The target was a DUF1493 family protein from Cytophagales.

Target sequence, possibly a single domain: MDNLERLTVLLEKHGVNRSKIKLTSTIQSFGFGPDEIDDFFDEFGETFHIDGKNYNYYDYFFEMVHPIYMIKDVYNRVFYPSKIKKLEITIDHLLRVIESGEWFKPIQQ

Starting nanobody, numbered sequentially rather than by an antibody scheme: QVQLVESGGGLVQAGGSLRLSCAASGRTFTDYRMGWFRQAPGKERESVAAISAYFLTTHYADSVKGRFTISRDNSKNTVYLQMNSLKPEDTAVYYCAAISRLSRLRVENVDYWGQGTQVTVSS

Predicted structure:
Amino acid sequence: MDNLERLTVLLEKHGVNRSKIKLTSTIQSFGFGPDEIDDFFDEFGETFHIDGKNYNYYDYFFEMVHPIYMIKDVYNRVFYPSKIKKLEITIDHLLRVIESGEWFKPIQQ
Amino acid sequence: QVQLVESGGGLVQAGGSLRLSCAASGRTFTDYRMGWFRQAPGKERESVAAISAYFLTTHYADSVKGRFTISRDNSKNTVYLQMNSLKPEDTAVYYCAAISRLSRLRVENVDYWGQGTQVTVSS
Repeated sequence: MDNLERLTVLLEKHGVNRSKIKLTSTIQSFGFGPDEIDDFFDEFGETFHIDGKNYNYYDYFFEMVHPIYMIKDVYNRVFYPSKIKKLEITIDHLLRVIESGEWFKPIQQ
Repeated sequence: QVQLVESGGGLVQAGGSLRLSCAASGRTFTDYRMGWFRQAPGKERESVAAISAYFLTTHYADSVKGRFTISRDNSKNTVYLQMNSLKPEDTAVYYCAAISRLSRLRVENVDYWGQGTQVTVSS
């Protein structure tokens, strides 16, 4: 079973419809909550023997807005939307991580 | 069938540090996401920090981010909580918890609790 099929089976186990799984699809588009993201990546690391040593959740996913930062965050979303950009994790990127054996940040393209 | 034993609690001055340890006995430590919860007098038990089994993803309550660090050593079946820059509001009984990987990090989803260790931060 090739790595794409193994990854597809894993995503299906975590509730993702196979029809949504394209190389350009992003993990962020699958509607996972924070605990579901952690569960997926933990099983990803177990299945493909990769730890998250270089992985930072907040590079890819938003956290709850702190009250002090709410005004600044709203301002940035309206006037400077590029400042709150999160890196996307594509299926293609996950395949590259599997091939390398370690997590590394995707290059934003 | 997992037993969790905390250690490392005690009395410390504000601004000080403590390191909590939780030794797990059992053969399936990596089946569990590990976490620390705390309960102050008169309050509900709340999550503090969590760490996943393989990918080692960490999460923290907002009140402890930047001050506390959770880690685990799967070869020793042990989870740790390094607590720096301690404040009086950190005073609580701290509980080690084991949670099935496919369960949300909530009190009602905890499979095994430790007995707790008291942390007291004086001003």

All structures and outcomes here were computed rather than measured, with effects on binding inferred from how modelled complexes scored.

The first edit, R106Y, replaced a CDR3 arginine that had no steady contact with the target. The variant ranked about the same, and the starting design remained the current lead. The tyrosine only grazed target V65, apparently too lightly to matter.

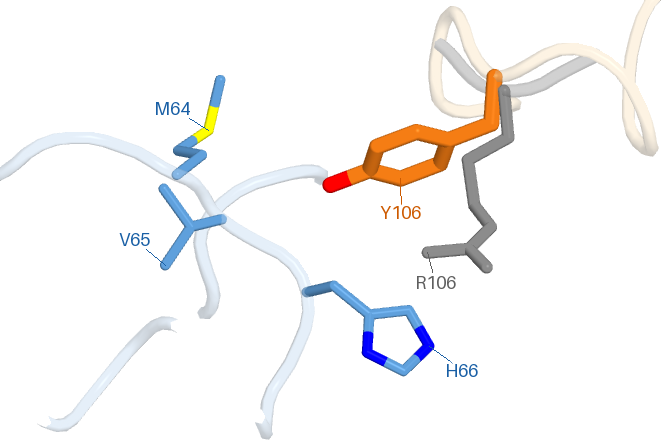
R106Y near target M64, V65 and H66, with the old side chain in gray, the new one in orange and target residues in blue. The close-ups each come from a single predicted structure, whose polar contacts are dashed; the text follows the consensus of the predictions, so the two can differ.

R101E reversed the charge of a CDR3 arginine that formed salt bridges with target D42 and E46. It ranked far worse and was dropped. The binder could not be placed with confidence, probably because a carboxylate facing this acidic helix turned attraction into repulsion.

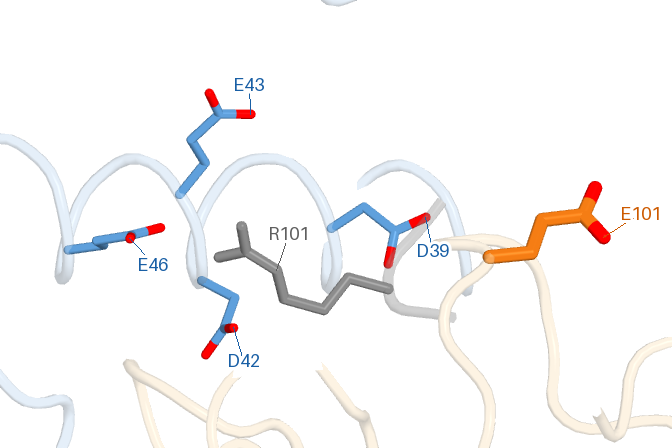
R101E with target D39, D42, E43 and E46.

Y54R + F55R altered both aromatic residues of CDR2. Binder Y54 had packed against and hydrogen-bonded to target D42 and E46, while binder F55 lay among target F41, F44, I50, D51, G52, Y55 and W103, its backbone bonded to D42 and G52. The pair ranked far worse and was discarded. No reliable pose emerged. The edits could not be separated, although a charge would be expected to suit the largely hydrophobic pocket around F55 poorly.

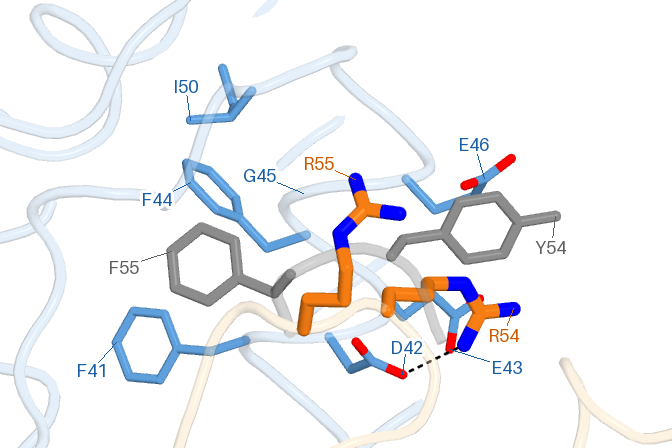
Y54R + F55R with target F41, D42, F44, E46 and I50.

In CDR2, H59R replaced a histidine that hydrogen-bonded to target D38 and packed against D38 and Y57. The ranking was essentially unchanged, so the edit was not kept. Arginine formed a salt bridge with D38, bonded to the backbone of target P34 and still rested on Y57, seemingly trading one adequate set of contacts for another.

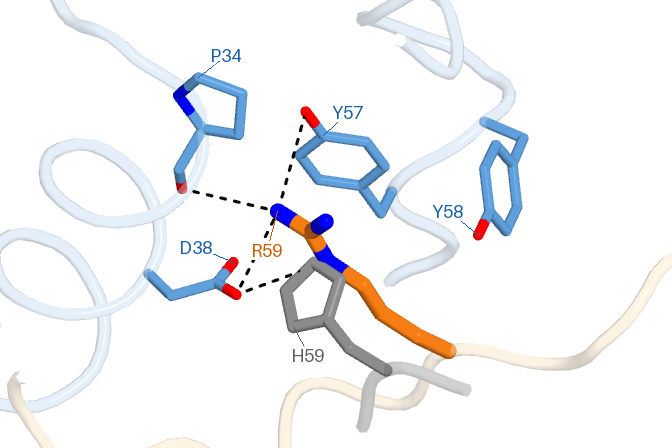
H59R with target P34, D38, Y57 and Y58.

F55S put a small polar side chain in place of the ring held between target F41, F44, I50 and their neighbours. This variant ranked far worse and was set aside. Its pose was uncertain, presumably because serine left the pocket nearly empty.

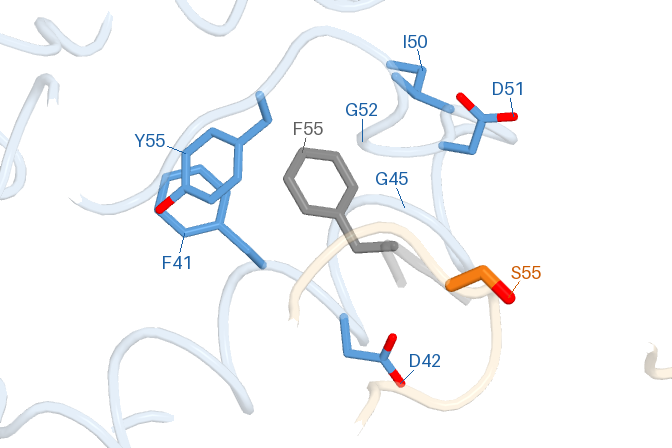
F55S with target F41, I50, G52 and Y55.

H59N + L102K changed the histidine on target D38 and Y57 together with a CDR3 leucine that brushed target D39. The result ranked worse, leaving the current lead in place. Asparagine held no steady contact, and the lysine sat near the like charge of target K13. The pose also shifted: CDR2 gained contacts with target G45 and G52, but binder R33, Y54 and F55 lost, respectively, a salt bridge to target D35, a hydrogen bond to E46 and packing on D51. Either edit could have been responsible.

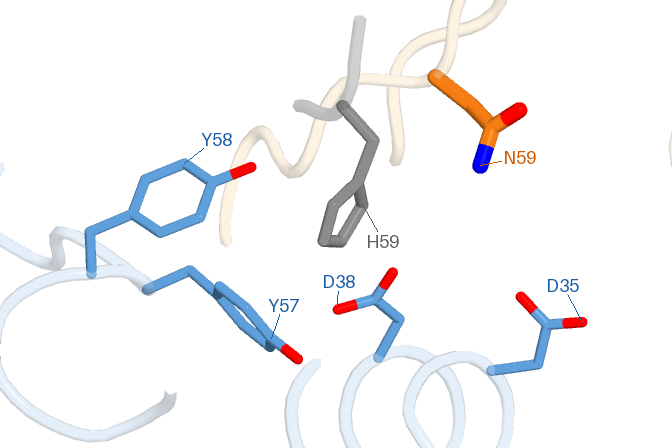
H59N with target D35, D38, Y57 and Y58.

F55L exchanged the phenylalanine in the target's F41, F44 and W103 pocket for an aliphatic residue. It ranked far worse and was not adopted. The prediction settled on no trustworthy pose, suggesting that hydrophobicity alone could not replace the ring's size and flat face.

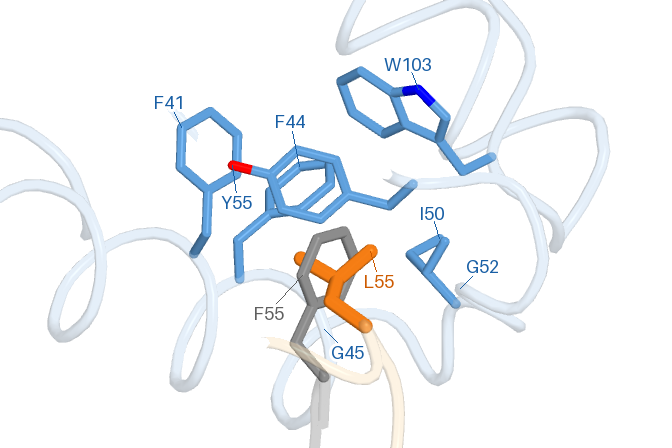
F55L with target F41, F44, I50, Y55 and W103.

F55V placed a short, branched side chain at the same pocket-filling position. This variant also ranked far worse and was dropped. The binder again lacked a dependable placement, consistent with a cavity that needed the reach of an aromatic ring.

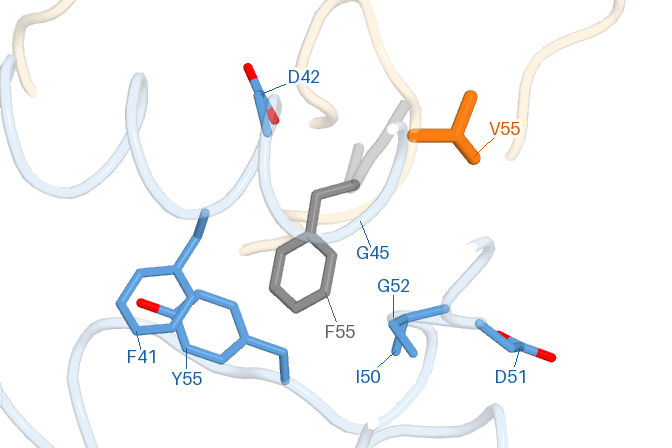
F55V with target F41, I50, G52 and Y55.

Y54F removed the hydroxyl from the tyrosine that packed on target D42 and E46 and hydrogen-bonded to E46. The variant ranked better and became the current lead. Phenylalanine kept the packing and the backbone bond to D42, while the E46 hydrogen bond and binder R33's salt bridge to target D35 disappeared. The ring thus seemed to matter more than the hydroxyl, though the contacts did not explain the gain.

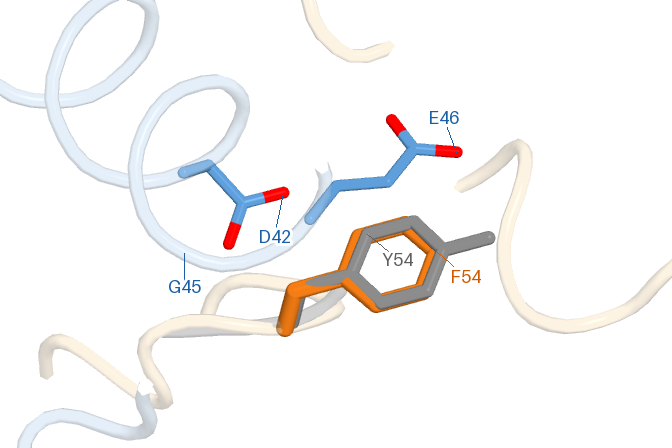
Y54F with target D42, G45 and E46.

A53G + L56R flanked the CDR2 aromatic pair. Binder A53 had bonded to target D42 through its backbone, and binder L56 had touched D42 only lightly. Together the edits ranked far worse and were rejected. No confident complex was obtained. Glycine may have loosened the loop, or arginine may have disturbed its fit, but neither was tested alone.

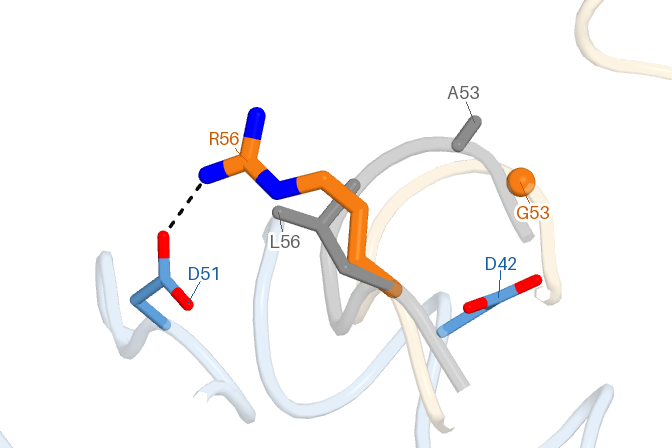
A53G + L56R with target D42 and D51.

H59Y enlarged the histidine, which in the current lead hydrogen-bonded to target D38 and Y58 and packed on D38 and Y57. It ranked far worse, and histidine stayed. Tyrosine made no lasting contact. Since arginine had been tolerated, the position probably needed a hydrogen-bond donor that could be directed at D38, which a long, rigid phenol might not manage.

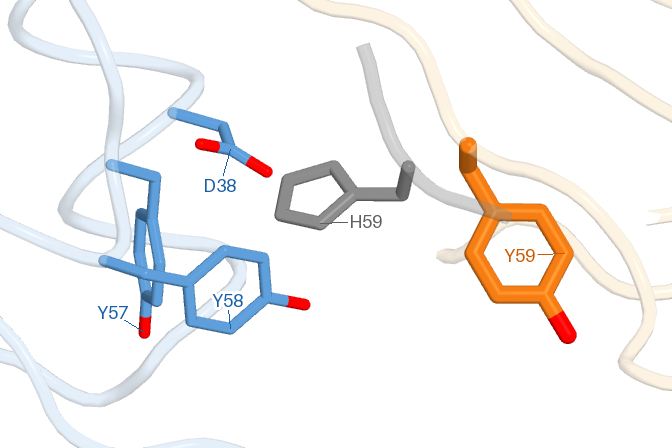
H59Y with target D38, Y57 and Y58.

L102R + R106Y altered two CDR3 residues, the leucine that skimmed target D39 and the arginine with no steady partner. This combination ranked better, and both edits entered the current lead. Binder R102 packed on D39 and hydrogen-bonded to it through the backbone, whereas Y106 only grazed target V65. Because R106Y alone had been neutral in the starting design, the new arginine beside an acidic residue was the likelier source of the gain.

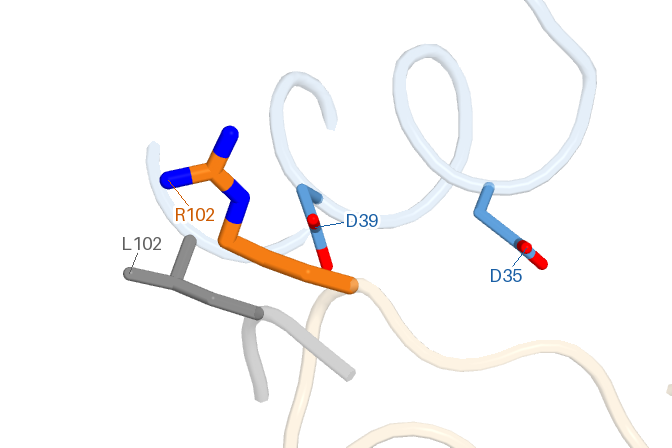
L102R with target D35 and D39.

F54Y returned the hydroxyl to the ring lying on target D42 and E46. The variant ranked worse, so phenylalanine was retained. The hydrogen bond to E46 reappeared, but perhaps did not repay the cost of stripping water from both partners.

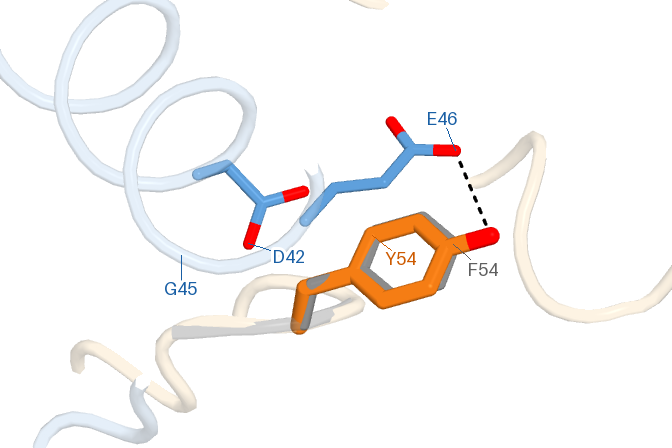
F54Y with target D42, G45 and E46.

I99T changed a CDR3 isoleucine that made no steady contact with the target. It ranked better and was carried forward. Threonine had no steady contact either, so the interface offered no explanation, and an effect on the shape of the loop was only a possibility.

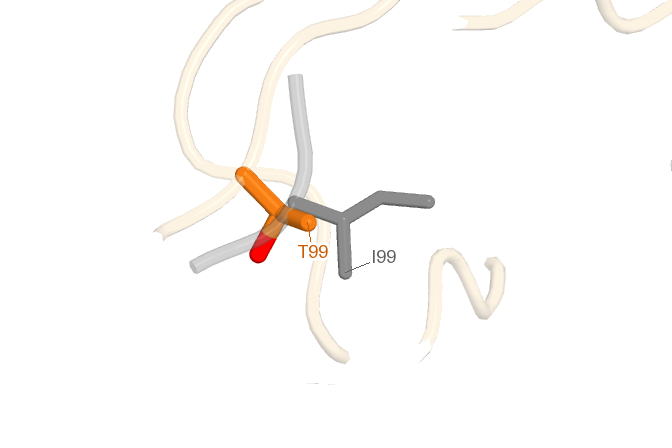
I99T, with no target residue close enough to be drawn.

S52R + A53S edited two CDR2 residues engaged with target D42, the serine by a hydrogen bond and packing, the alanine through its backbone. The pair ranked far worse and was abandoned. Binder R52 packed on target D38, D39 and D42 and formed a salt bridge with D39, while S53 kept the backbone bond. However, R52 lacked the serine's hydrogen bond to D42, binder F55 lost its backbone bond to target G52, and binder R33 lost a salt bridge it had by then formed with target D38. The added bulk may have unseated the loop.

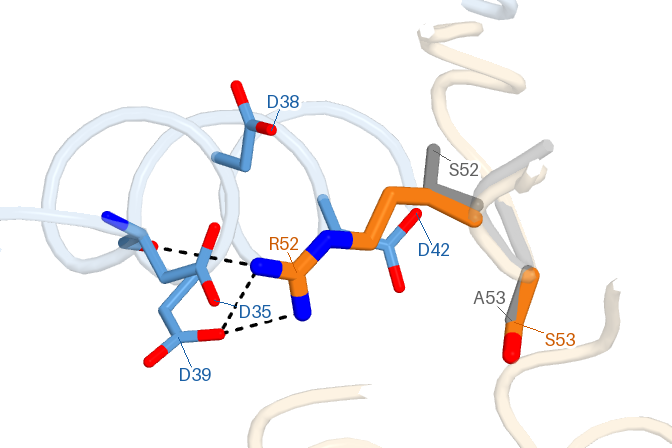
S52R + A53S with target D35, D38, D39 and D42.

F54Y + Y106D changed the ring on target D42 and E46 along with a CDR3 tyrosine that had no steady contact. The variant ranked far worse, and neither edit was kept. Y54 again bonded to E46, and D106 found no partner. F54Y alone had cost less in an earlier lead, so the extra negative charge near an acidic surface plausibly added to the penalty.

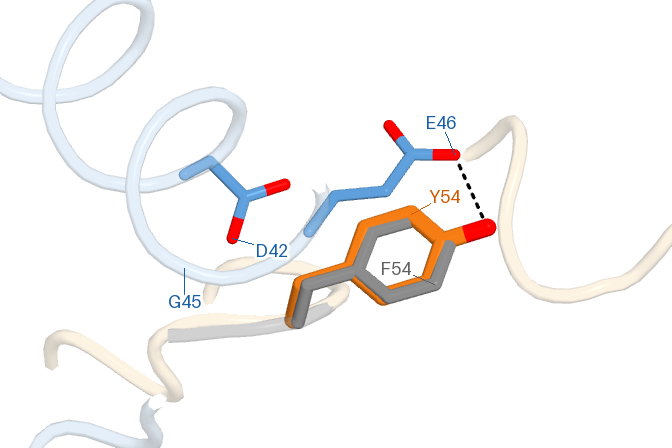
F54Y with target D42, G45 and E46.

F55P + T57I replaced the binder's pocket-filling phenylalanine and a threonine that packed on target Y55. These edits ranked far worse and were discarded. The pose could not be established. Proline lacks both the aromatic ring and a backbone NH, which could account for the result, although the isoleucine's share was unknown.

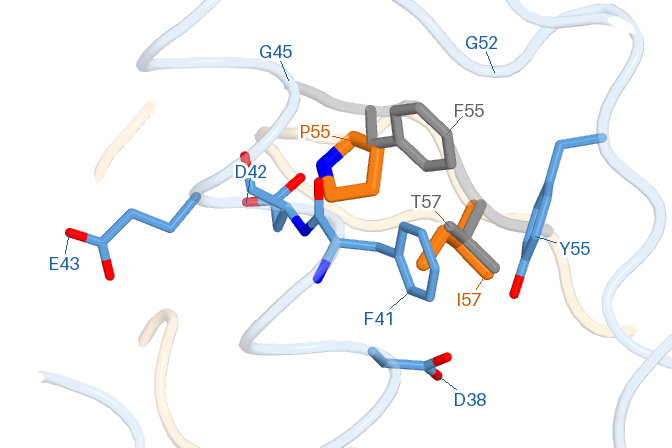
F55P + T57I with target D38, F41, D42, G52 and Y55.

R33M + L56G removed the CDR1 arginine paired with target D38 and the CDR2 leucine that now rested on target D51. The variant ranked worse, and the current lead stood. Methionine made no steady contact, and glycine scarcely reached target D42. The lost salt bridge, the lost packing or a more flexible CDR2 could each have contributed.

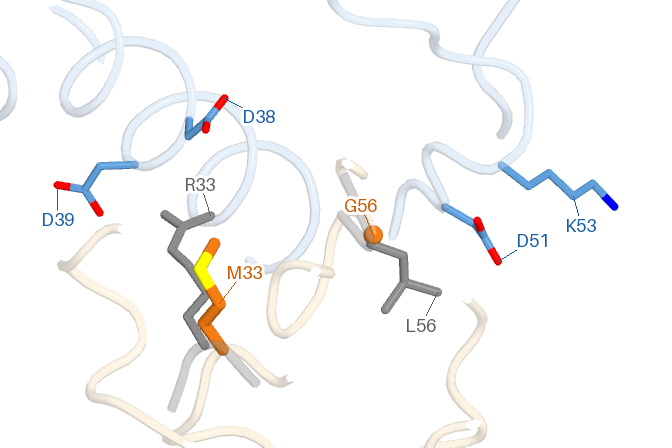
R33M + L56G with target D38, D39, D51 and K53.

F54Y + V107L edited the ring on target D42 and E46 together with a CDR3 valine that had no steady target contact. This variant ranked better and became the current lead. Y54 kept the packing and backbone bond, this time without a hydrogen bond to E46, and L107 had no steady contact. Elsewhere, binder R101 gained a bond to the backbone of target D42, binder R104 packed on target D38, and binder Y106 packed on target D35, while binder R33 lost its salt bridge. Given the earlier results with F54Y, the leucine may have helped by repositioning CDR3, but it was never tested alone.

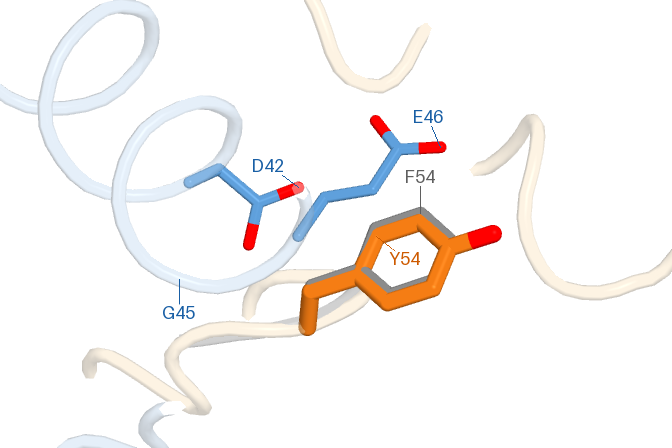
F54Y with target D42, G45 and E46.

This last lead was the best design overall, ranking far better than the start with a confidently predicted interface. With position 54 back at tyrosine, its net changes, I99T + L102R + R106Y + V107L, all lay in CDR3.

Final sequence: QVQLVESGGGLVQAGGSLRLSCAASGRTFTDYRMGWFRQAPGKERESVAAISAYFLTTHYADSVKGRFTISRDNSKNTVYLQMNSLKPEDTAVYYCAATSRRSRLYLENVDYWGQGTQVTVSS

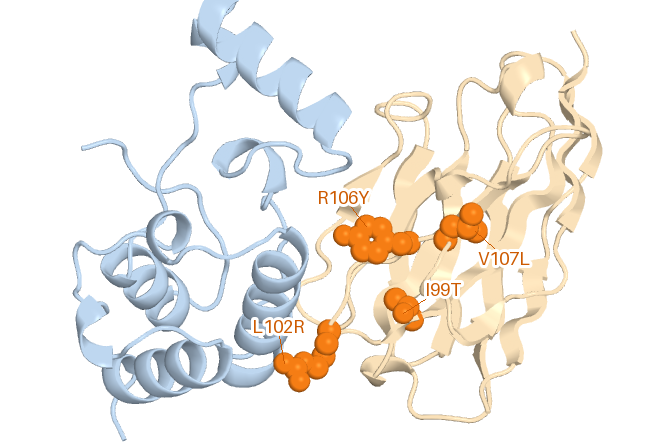
The final complex, with the target in pale blue, the binder in pale orange and side chains that differ from the start as orange spheres.

For this target, the predictions favored a binder with phenylalanine at position 55, filling the pocket of target F41, F44, I50, Y55 and W103. Around it they favored a compact CDR2, with binder S52 and A53 bonded to target D42 and an aromatic ring at 54 lying on D42 and E46, its hydroxyl being dispensable. Binder position 59 accepted histidine or arginine against target D38 and Y57.

The acidic helix was best met by CDR3 arginines. In the final model, binder R101 paired with target D42 and E46, R102 with D39, and R104 with D38, while binder Y106 bonded to target D35. The predictions disfavored any tested replacement of binder F55, tyrosine at 59 and acidic residues in CDR3, above all at 101. Variants that put arginine into binder positions 52, 54, 55 or 56 also ranked far worse, though always with a second edit, so positive charge appeared useful only where it left the seating of CDR2 intact.